The binder covers a largely helical surface of the phage tail assembly chaperone from Vallitalea guaymasensis, where aromatic side chains lie between loops rich in acidic residues.

Target: MENKSILDILLETDINKISELSKTTVEINRLSKVLGEKLILDIRALTSQELEIIEGDNIYEKYIIKAVTIEGKKLTDPILLNKFNIKDPLKIVNKLFNAGEIFNLYKKISSLSGFDEESVKEIKN

Starting binder, 94 residues: SKEEARERKKKILEKAEELKAEAQEFLEKLGPNNPRIRKFVRRLIKELDHIIKKVSKINPDDDDDDDVDDEFEFAEAHLAFLEEQFLAIQKRAQ

Here is the predicted structure of the unmutated complex.
């Protein structure tokens, strides 16, 4: 009964879960402590097209505003920008996160946005 | 010290230029095939150029030494990360 084949599991799985982009969650420990509640960021992979348009200055911030949401809202959501009185949306990143946090988020987004090689592995026996 | 900062700047630029040259050679060997790998390697090269440009502008003789050290540390961490990513993509191509 509990020994379902992988084909059976595939057939029972919601198609929307199968077609989702690569994503993960991270906690910003410093901000969780400040807020008194866990701050969990949802991070998705960027597409090849999104990566191509990231250039010039502030590349780390550009990665972050494209990939990160909190409870379904982008960091550049007007609610957040108005809260912090921000005119240039890229500045929200430096308002919320310190340099180490920005770099760690950038690394995570970049790694998620890599090639598909880790999603397909050759089995050798 | 200022002498250590000048040497640190030189080493960062040398490593970044070396990695860039390796990535450019790899890109040439790939040719027109593997467009996703080529795009990733071009992205790597763009980010290495960003490091080179940013670090080249750092004045190691600036009296505000704390900012210089932080900028170098950030550049070194970014460079190390890009090297890891390049090695991973080289393994995939083989």
């Amino acid at each position: 009964m509990e020994n379902k084949s992988i084909l059976d599991i595939l057939l029972e799985t919601d198609i929307n879960k199968i077609s989702e982009l690569s994503k993960t969650t991270v906690e910003i420990n410093r901000l969780s402590k400040v807020l008194g509640e866990k701050l969990i960021l949802d991070i998705r992979a960027l597409t090849s097209q999104e990566l191509e348009i990231i250039e010039g200055d502030n590349i780390y911030e550009k990665y972050i505003i494209k990939a990160v949401t909190i409870e379904g809202k982008k960091l550049t959501d007007p609610i957040l920008l108005n809260k912090f009185n921000i005119k240039d949306p890229l500045k929200i990143v430096n308002k919320l996160f310190n340099a180490g946090e920005i770099f760690n988020l950038y690394k995570k987004i970049s790694s998620l946005s890599g090639f598909d090689e880790e999603s397909v592995k050759e089995i050798k026996n | 010290s200022k002498e250590e900062a000048r040497e640190r700047k030189k080493k960062i630029l040398e490593k970044a230029e070396e990695l860039k040259a390796e990535a450019q050679e790899f890109l040439e060997k790939l040719g027109p095939n593997n467009p996703r790998i080529r795009k990733f390697v071009r992205r790597l090269i763009k980010e290495l150029d960003h490091i080179i440009k940013k670090v080249s502008k750092i004045n190691p003789d600036d009296d505000d030494d704390d900012d210089v050290d932080d900028e170098f540390e950030f550049a070194e961490a970014h460079l190390a990360f890009l090297e890891e990513q390049f090695l991973a993509i080289q393994k995939r191509a083989q």

All structures and binding changes here are a computational model's predictions, not observations. Each variant is built on and compared with the template, the best design so far. Replacements are always in the binder, and the residues they touch are the target's.

## Position 40

Phenylalanine 40 to leucine alters a helix 2 residue resting on Gly114 and Phe115. The variant is predicted to gain affinity and becomes the template. Leu40 keeps only Gly114. Binder Arg36, Ile37 and Ile89 leave Phe115, while binder Ala88 reaches it and binder Arg92 hydrogen-bonds to the Gly114 backbone. The smaller side chain may let this loop settle differently.

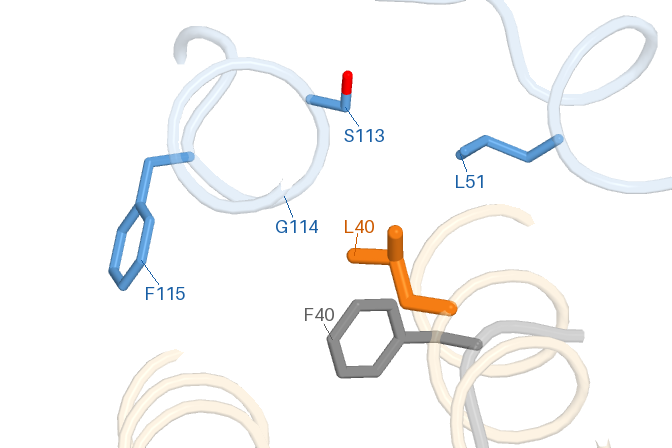
Phenylalanine 40 to leucine near target Gly114 and Phe115, with the old side chain gray, the new orange and target residues blue. Dashes in these pictures mark polar contacts in a single prediction; the description keeps to bonds found in a majority of the models.

## Position 47

Glutamate 47 to asparagine shortens a helix 2 residue that touches Ile59 and hydrogen-bonds to Tyr63 and Tyr106. Taken on its own, it appears to strongly disfavor predicted binding. No reliable pose emerges; perhaps the shorter, neutral amide serves the tyrosines poorly in this setting.

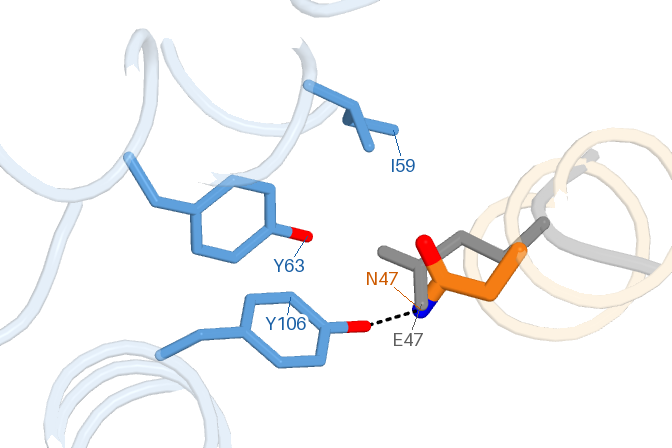
Glutamate 47 to asparagine near target Ile59, Tyr63 and Tyr106.

## Positions 39 and 89

Lysine 39 to leucine comes with isoleucine 89 to leucine. Lys39 grazes Ser48 and Glu52; Ile89, on helix 3, has no stable contact. Owing to the pair, the modelled complex strengthens, and both are kept. Leu39 lies against Ser48, Leu51 and Glu52, and Leu89 against Phe115. Added nonpolar packing plausibly outweighs binder Arg36's lost salt bridge to Asp116.

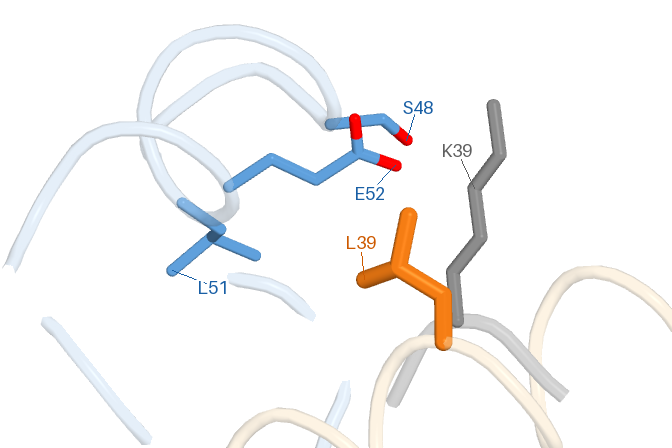
Lysine 39 to leucine near target Ser48, Leu51 and Glu52.

## Positions 43 and 50

Arginine 43 to tyrosine accompanies histidine 50 to isoleucine, both on helix 2. Arg43 hydrogen-bonds to Tyr63 and the backbones of Leu51 and Ile54; His50 touches Ile59. The computed verdict is highly detrimental. No dependable pose remains. A rigid ring may fit badly where arginine reached the backbone, but either replacement could be responsible.

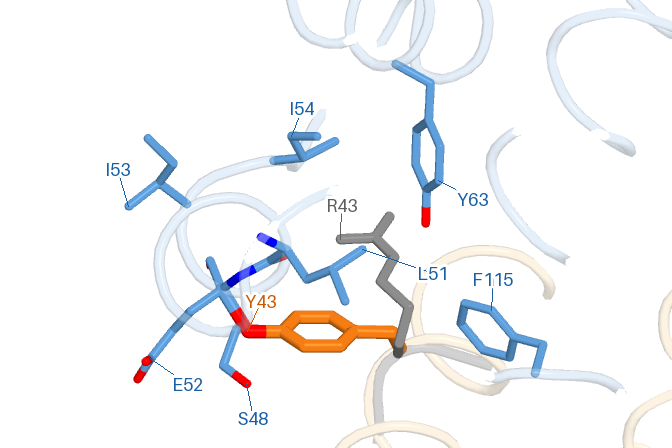
Arginine 43 to tyrosine near target Leu51, Ile54 and Tyr63.

## Positions 43 and 47

Arginine 43 to serine joins glutamate 47 to asparagine, changing the residues that share Tyr63. The variant shows improved predicted binding and becomes the template. Both still hydrogen-bond to Tyr63, and Asn47 retains Tyr106 and Ile59. Binder Lys46 gains Glu55, and binder His50 gains Tyr60 and the Gly56 backbone. Since Asn47 fared badly beside Arg43, shortening both may let the helix sit closer, though the template has also changed elsewhere.

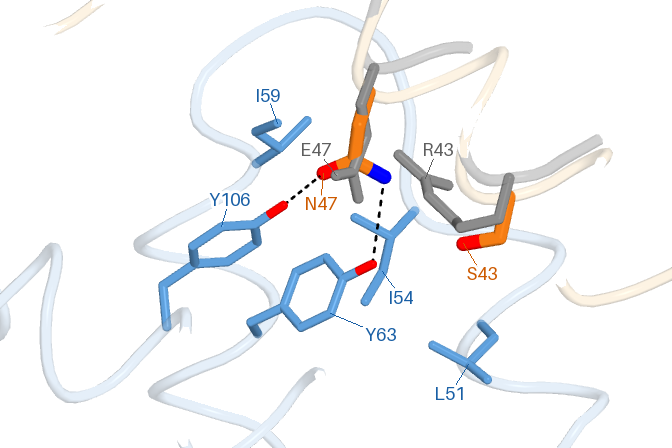
Arginine 43 to serine and glutamate 47 to asparagine near target Ile54, Tyr63 and Tyr106.

## Positions 36 and 46

Arginine 36 to phenylalanine is paired with lysine 46 to asparagine on helix 2. Arg36 has no lasting partner; Lys46 touches Glu55 and hydrogen-bonds to the Glu52 backbone. The variant is predicted to lose much affinity. Phe36 reaches Gly114 and Val120, while Asn46 keeps Glu55 but loses the hydrogen bond. Removing positive charges near acidic loops may be costly.

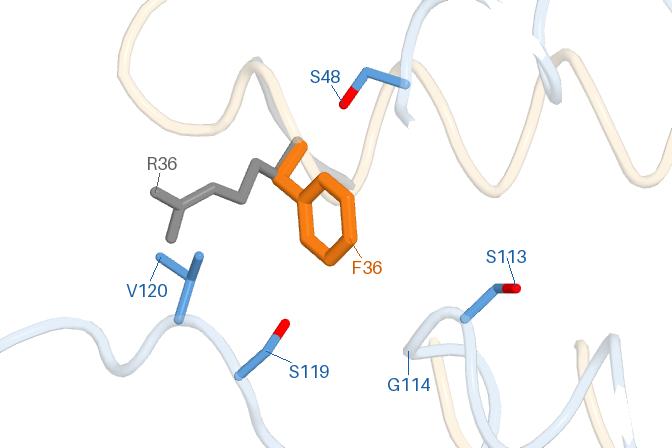
Arginine 36 to phenylalanine near target Gly114 and Val120.

## Positions 50 and 81

Histidine 50 to asparagine comes with phenylalanine 81 to methionine. His50 meets Gly56, Ile59 and Tyr60; Phe81, on helix 3, lies against Tyr106, Lys107 and Ser110. Together they appear to disfavor modelled binding. Asn50 loses Tyr60, Met81 loses Ser110, and binder Gln85 no longer hydrogen-bonds to Ser110. Giving up the rings probably loosens the packing.

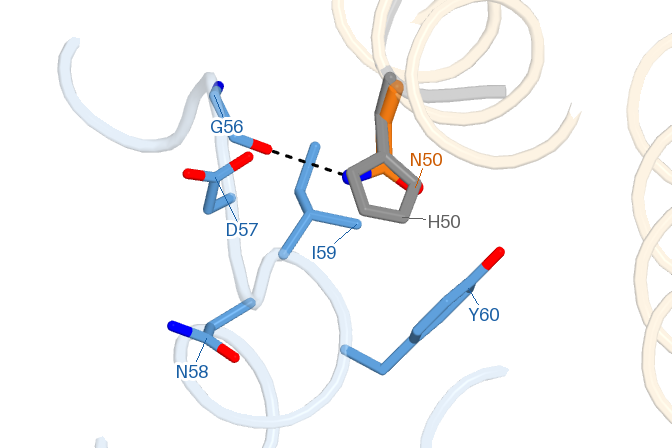
Histidine 50 to asparagine near target Gly56, Ile59 and Tyr60.

## Position 50

Histidine 50 to tyrosine enlarges the ring that touches Ile59 and Tyr60 and hydrogen-bonds to the Gly56 backbone. The modelled complex stays about as strong as before, and the template stands. Tyr50 loses the hydrogen bond but adds Asp57 to its packing, apparently an even trade.

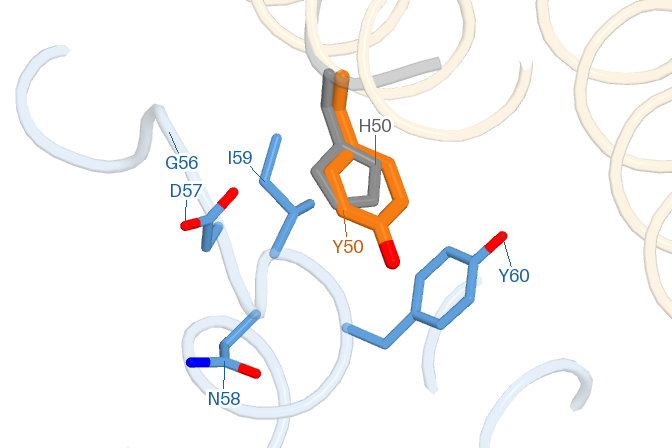
Histidine 50 to tyrosine near target Asp57, Ile59 and Tyr60.

## Positions 36 and 89

Arginine 36 to phenylalanine now accompanies leucine 89 to glutamine. Arg36 lacks a steady contact, and Leu89 rests on Phe115. The predicted effect is severely detrimental. Phe36 only brushes Ser48 and Ser113, while Gln89 hydrogen-bonds to the Phe115 backbone. Lost nonpolar packing may matter, although Phe36, common to both poor variants that contain it, is also suspect.

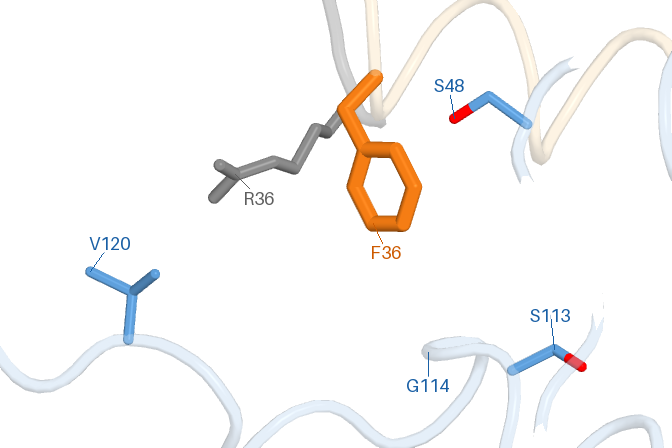
Arginine 36 to phenylalanine near target Ser48 and Ser113.

## Position 47

Asparagine 47 to tryptophan puts a large ring where the amide touches Ile59 and hydrogen-bonds to Tyr63 and Tyr106. The variant shows sharply reduced predicted binding. Trp47 touches all of these and Tyr60, but its Tyr106 hydrogen bond is gone, as is binder His50's bond to Gly56. Its bulk probably disturbs the polar fit.

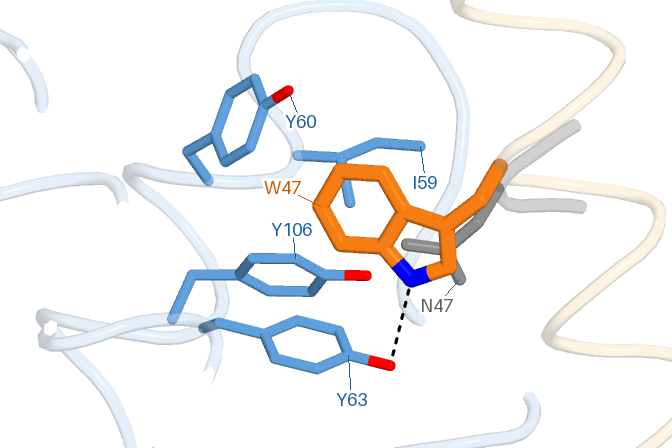
Asparagine 47 to tryptophan among target Ile59, Tyr60, Tyr63 and Tyr106.

## Position 77

Alanine 77 to lysine lengthens a helix 3 residue touching Phe103. The variant is expected to keep roughly the same affinity and is not adopted. Lys77 also touches Phe103, presumably through its hydrocarbon stem, and finds no new partner.

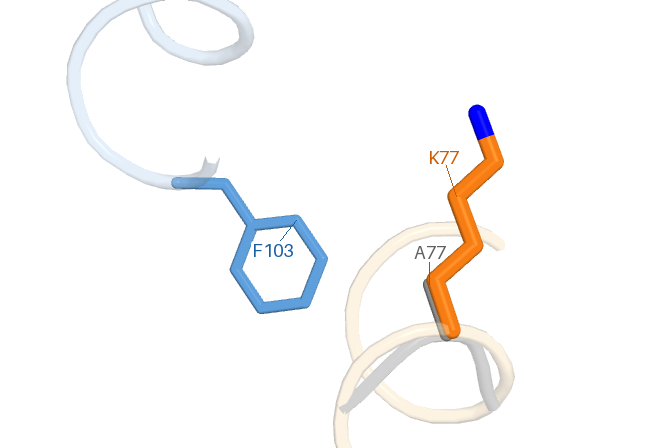
Alanine 77 to lysine beside target Phe103.

## Positions 39 and 50

Leucine 39 to glutamine joins histidine 50 to asparagine. Leu39 covers Ser48, Leu51 and Glu52; His50 meets Gly56, Ile59 and Tyr60. The pair appears to strongly disfavor computed binding. Gln39 loses Glu52, and Asn50 again loses Tyr60. A polar amide may also be a poor neighbor for Leu51, but the effects cannot be separated.

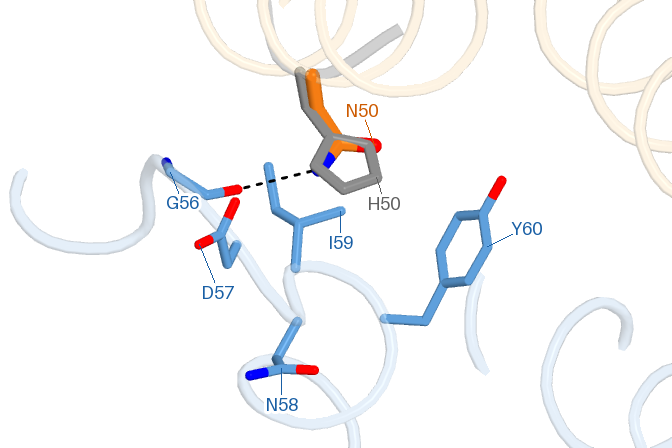
Histidine 50 to asparagine beside target Gly56, Ile59 and Tyr60.

## Position 78

Histidine 78 to tyrosine changes a helix 3 residue that sits against Tyr60, Phe103 and Tyr106 and hydrogen-bonds to both tyrosines. Owing to this replacement, the predicted complex strengthens, giving a new template. Tyr78 keeps the packing without those hydrogen bonds, suggesting that a larger ring better fills this aromatic cluster. Binder Ser43 and Asn47 give up their bonds to Tyr63, and Ser43 now touches Phe115.

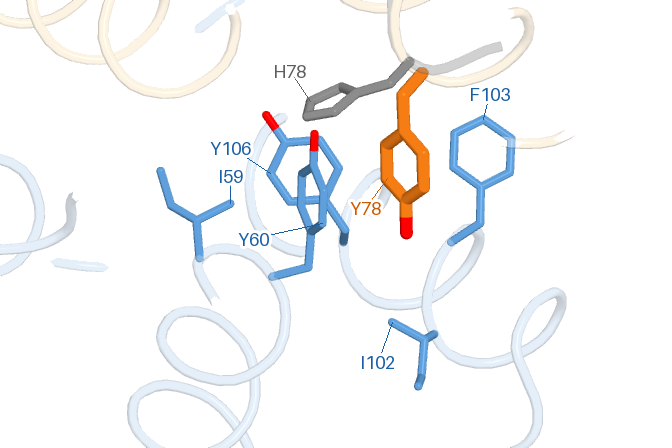
Histidine 78 to tyrosine among target Tyr60, Phe103 and Tyr106.

## Position 47

Asparagine 47 to tryptophan is tried on this template, where Asn47 hydrogen-bonds to Tyr60. The computed verdict is strongly detrimental. No credible pose is found, consistent with too little room among the tyrosines.

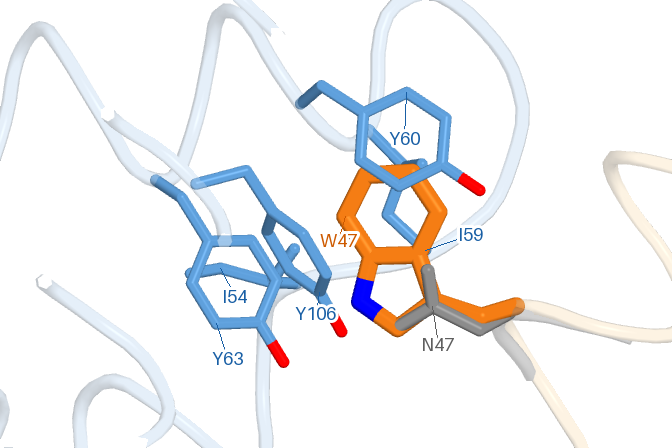
Asparagine 47 to tryptophan, laid onto the earlier design's pose, near target Tyr60, Tyr63 and Tyr106.

## Positions 74 and 89

Phenylalanine 74 to arginine comes with leucine 89 to histidine, both on helix 3. Phe74 covers Ala99, Gly100 and Phe103; Leu89 touches Phe115. The variant shows greatly reduced predicted binding. Its pose is uncertain, but polar groups likely suit these nonpolar patches poorly.

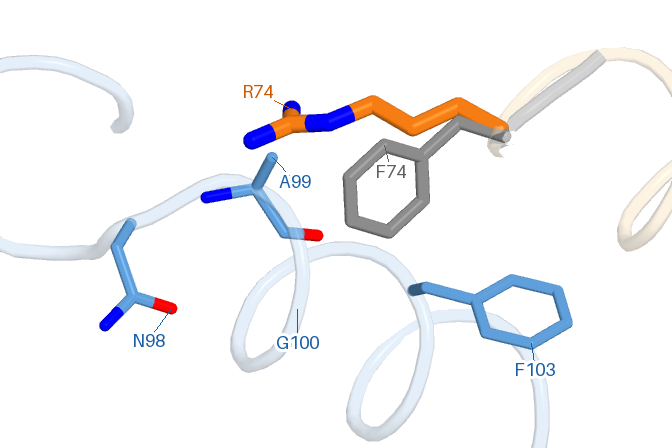
Phenylalanine 74 to arginine, laid onto the earlier design's pose, near target Ala99, Gly100 and Phe103.

## Positions 39 and 74

Leucine 39 to lysine accompanies phenylalanine 74 to valine. Leu39 rests on Ser48, Leu51 and Glu52, and Phe74 on Ala99, Gly100 and Phe103. The variant is predicted to lose much affinity. Lys39 keeps only Glu52, and Val74 scarcely reaches Ala99. Lost packing at either site could explain the drop.

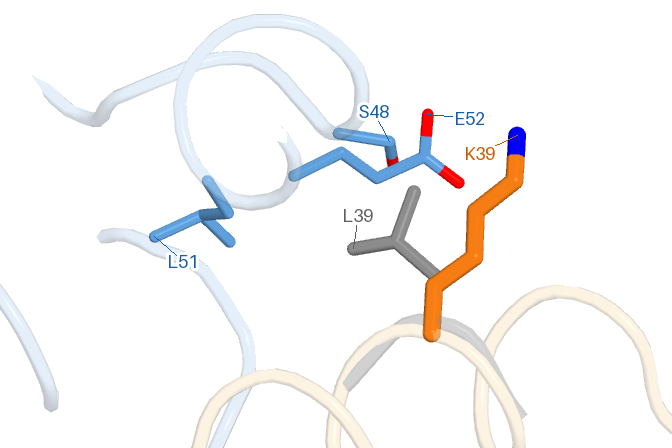
Leucine 39 to lysine near target Ser48, Leu51 and Glu52.

## The final design

The best design carries Leu39, Leu40, Ser43, Asn47, Tyr78 and Leu89, and is predicted to bind far better than the starting one.

Final binder: SKEEARERKKKILEKAEELKAEAQEFLEKLGPNNPRIRLLVRSLIKNLDHIIKKVSKINPDDDDDDDVDDEFEFAEAYLAFLEEQFLALQKRAQ

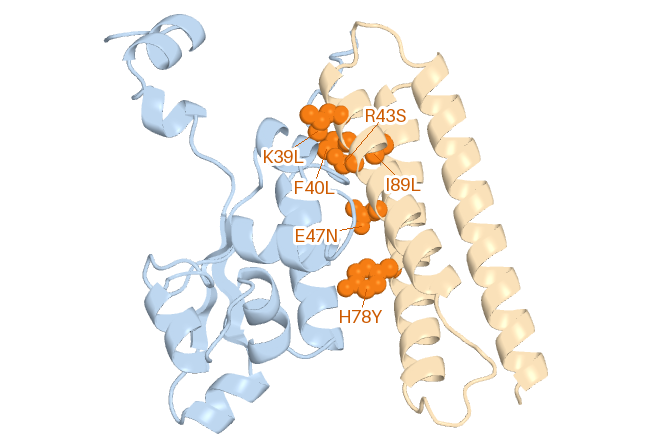
The final complex, target pale blue and binder pale orange, with side chains that differ from the start as orange spheres.

The predictions favor aromatic rings at binder positions 74, 78 and 81, along the target's Phe103 and Tyr106, and leucines at 39, facing Leu51, and at 40 and 89, facing Phe115. Between these patches they favor small polar residues at 43 and 47, introduced together, and histidine or tyrosine at 50 against Ile59 and Tyr60. Binder Arg42, Lys46 and Lys53 form modelled salt bridges with the target's Glu52, Glu55 and Asp57, suggesting a place for positive charge. Position 77 tolerates alanine or lysine.

The clearest thing to avoid is tryptophan at 47. On the weaker evidence of paired replacements, the predictions also disfavor phenylalanine at 36, asparagine at 50, polar residues at 39 and 89, and losing the ring at 74.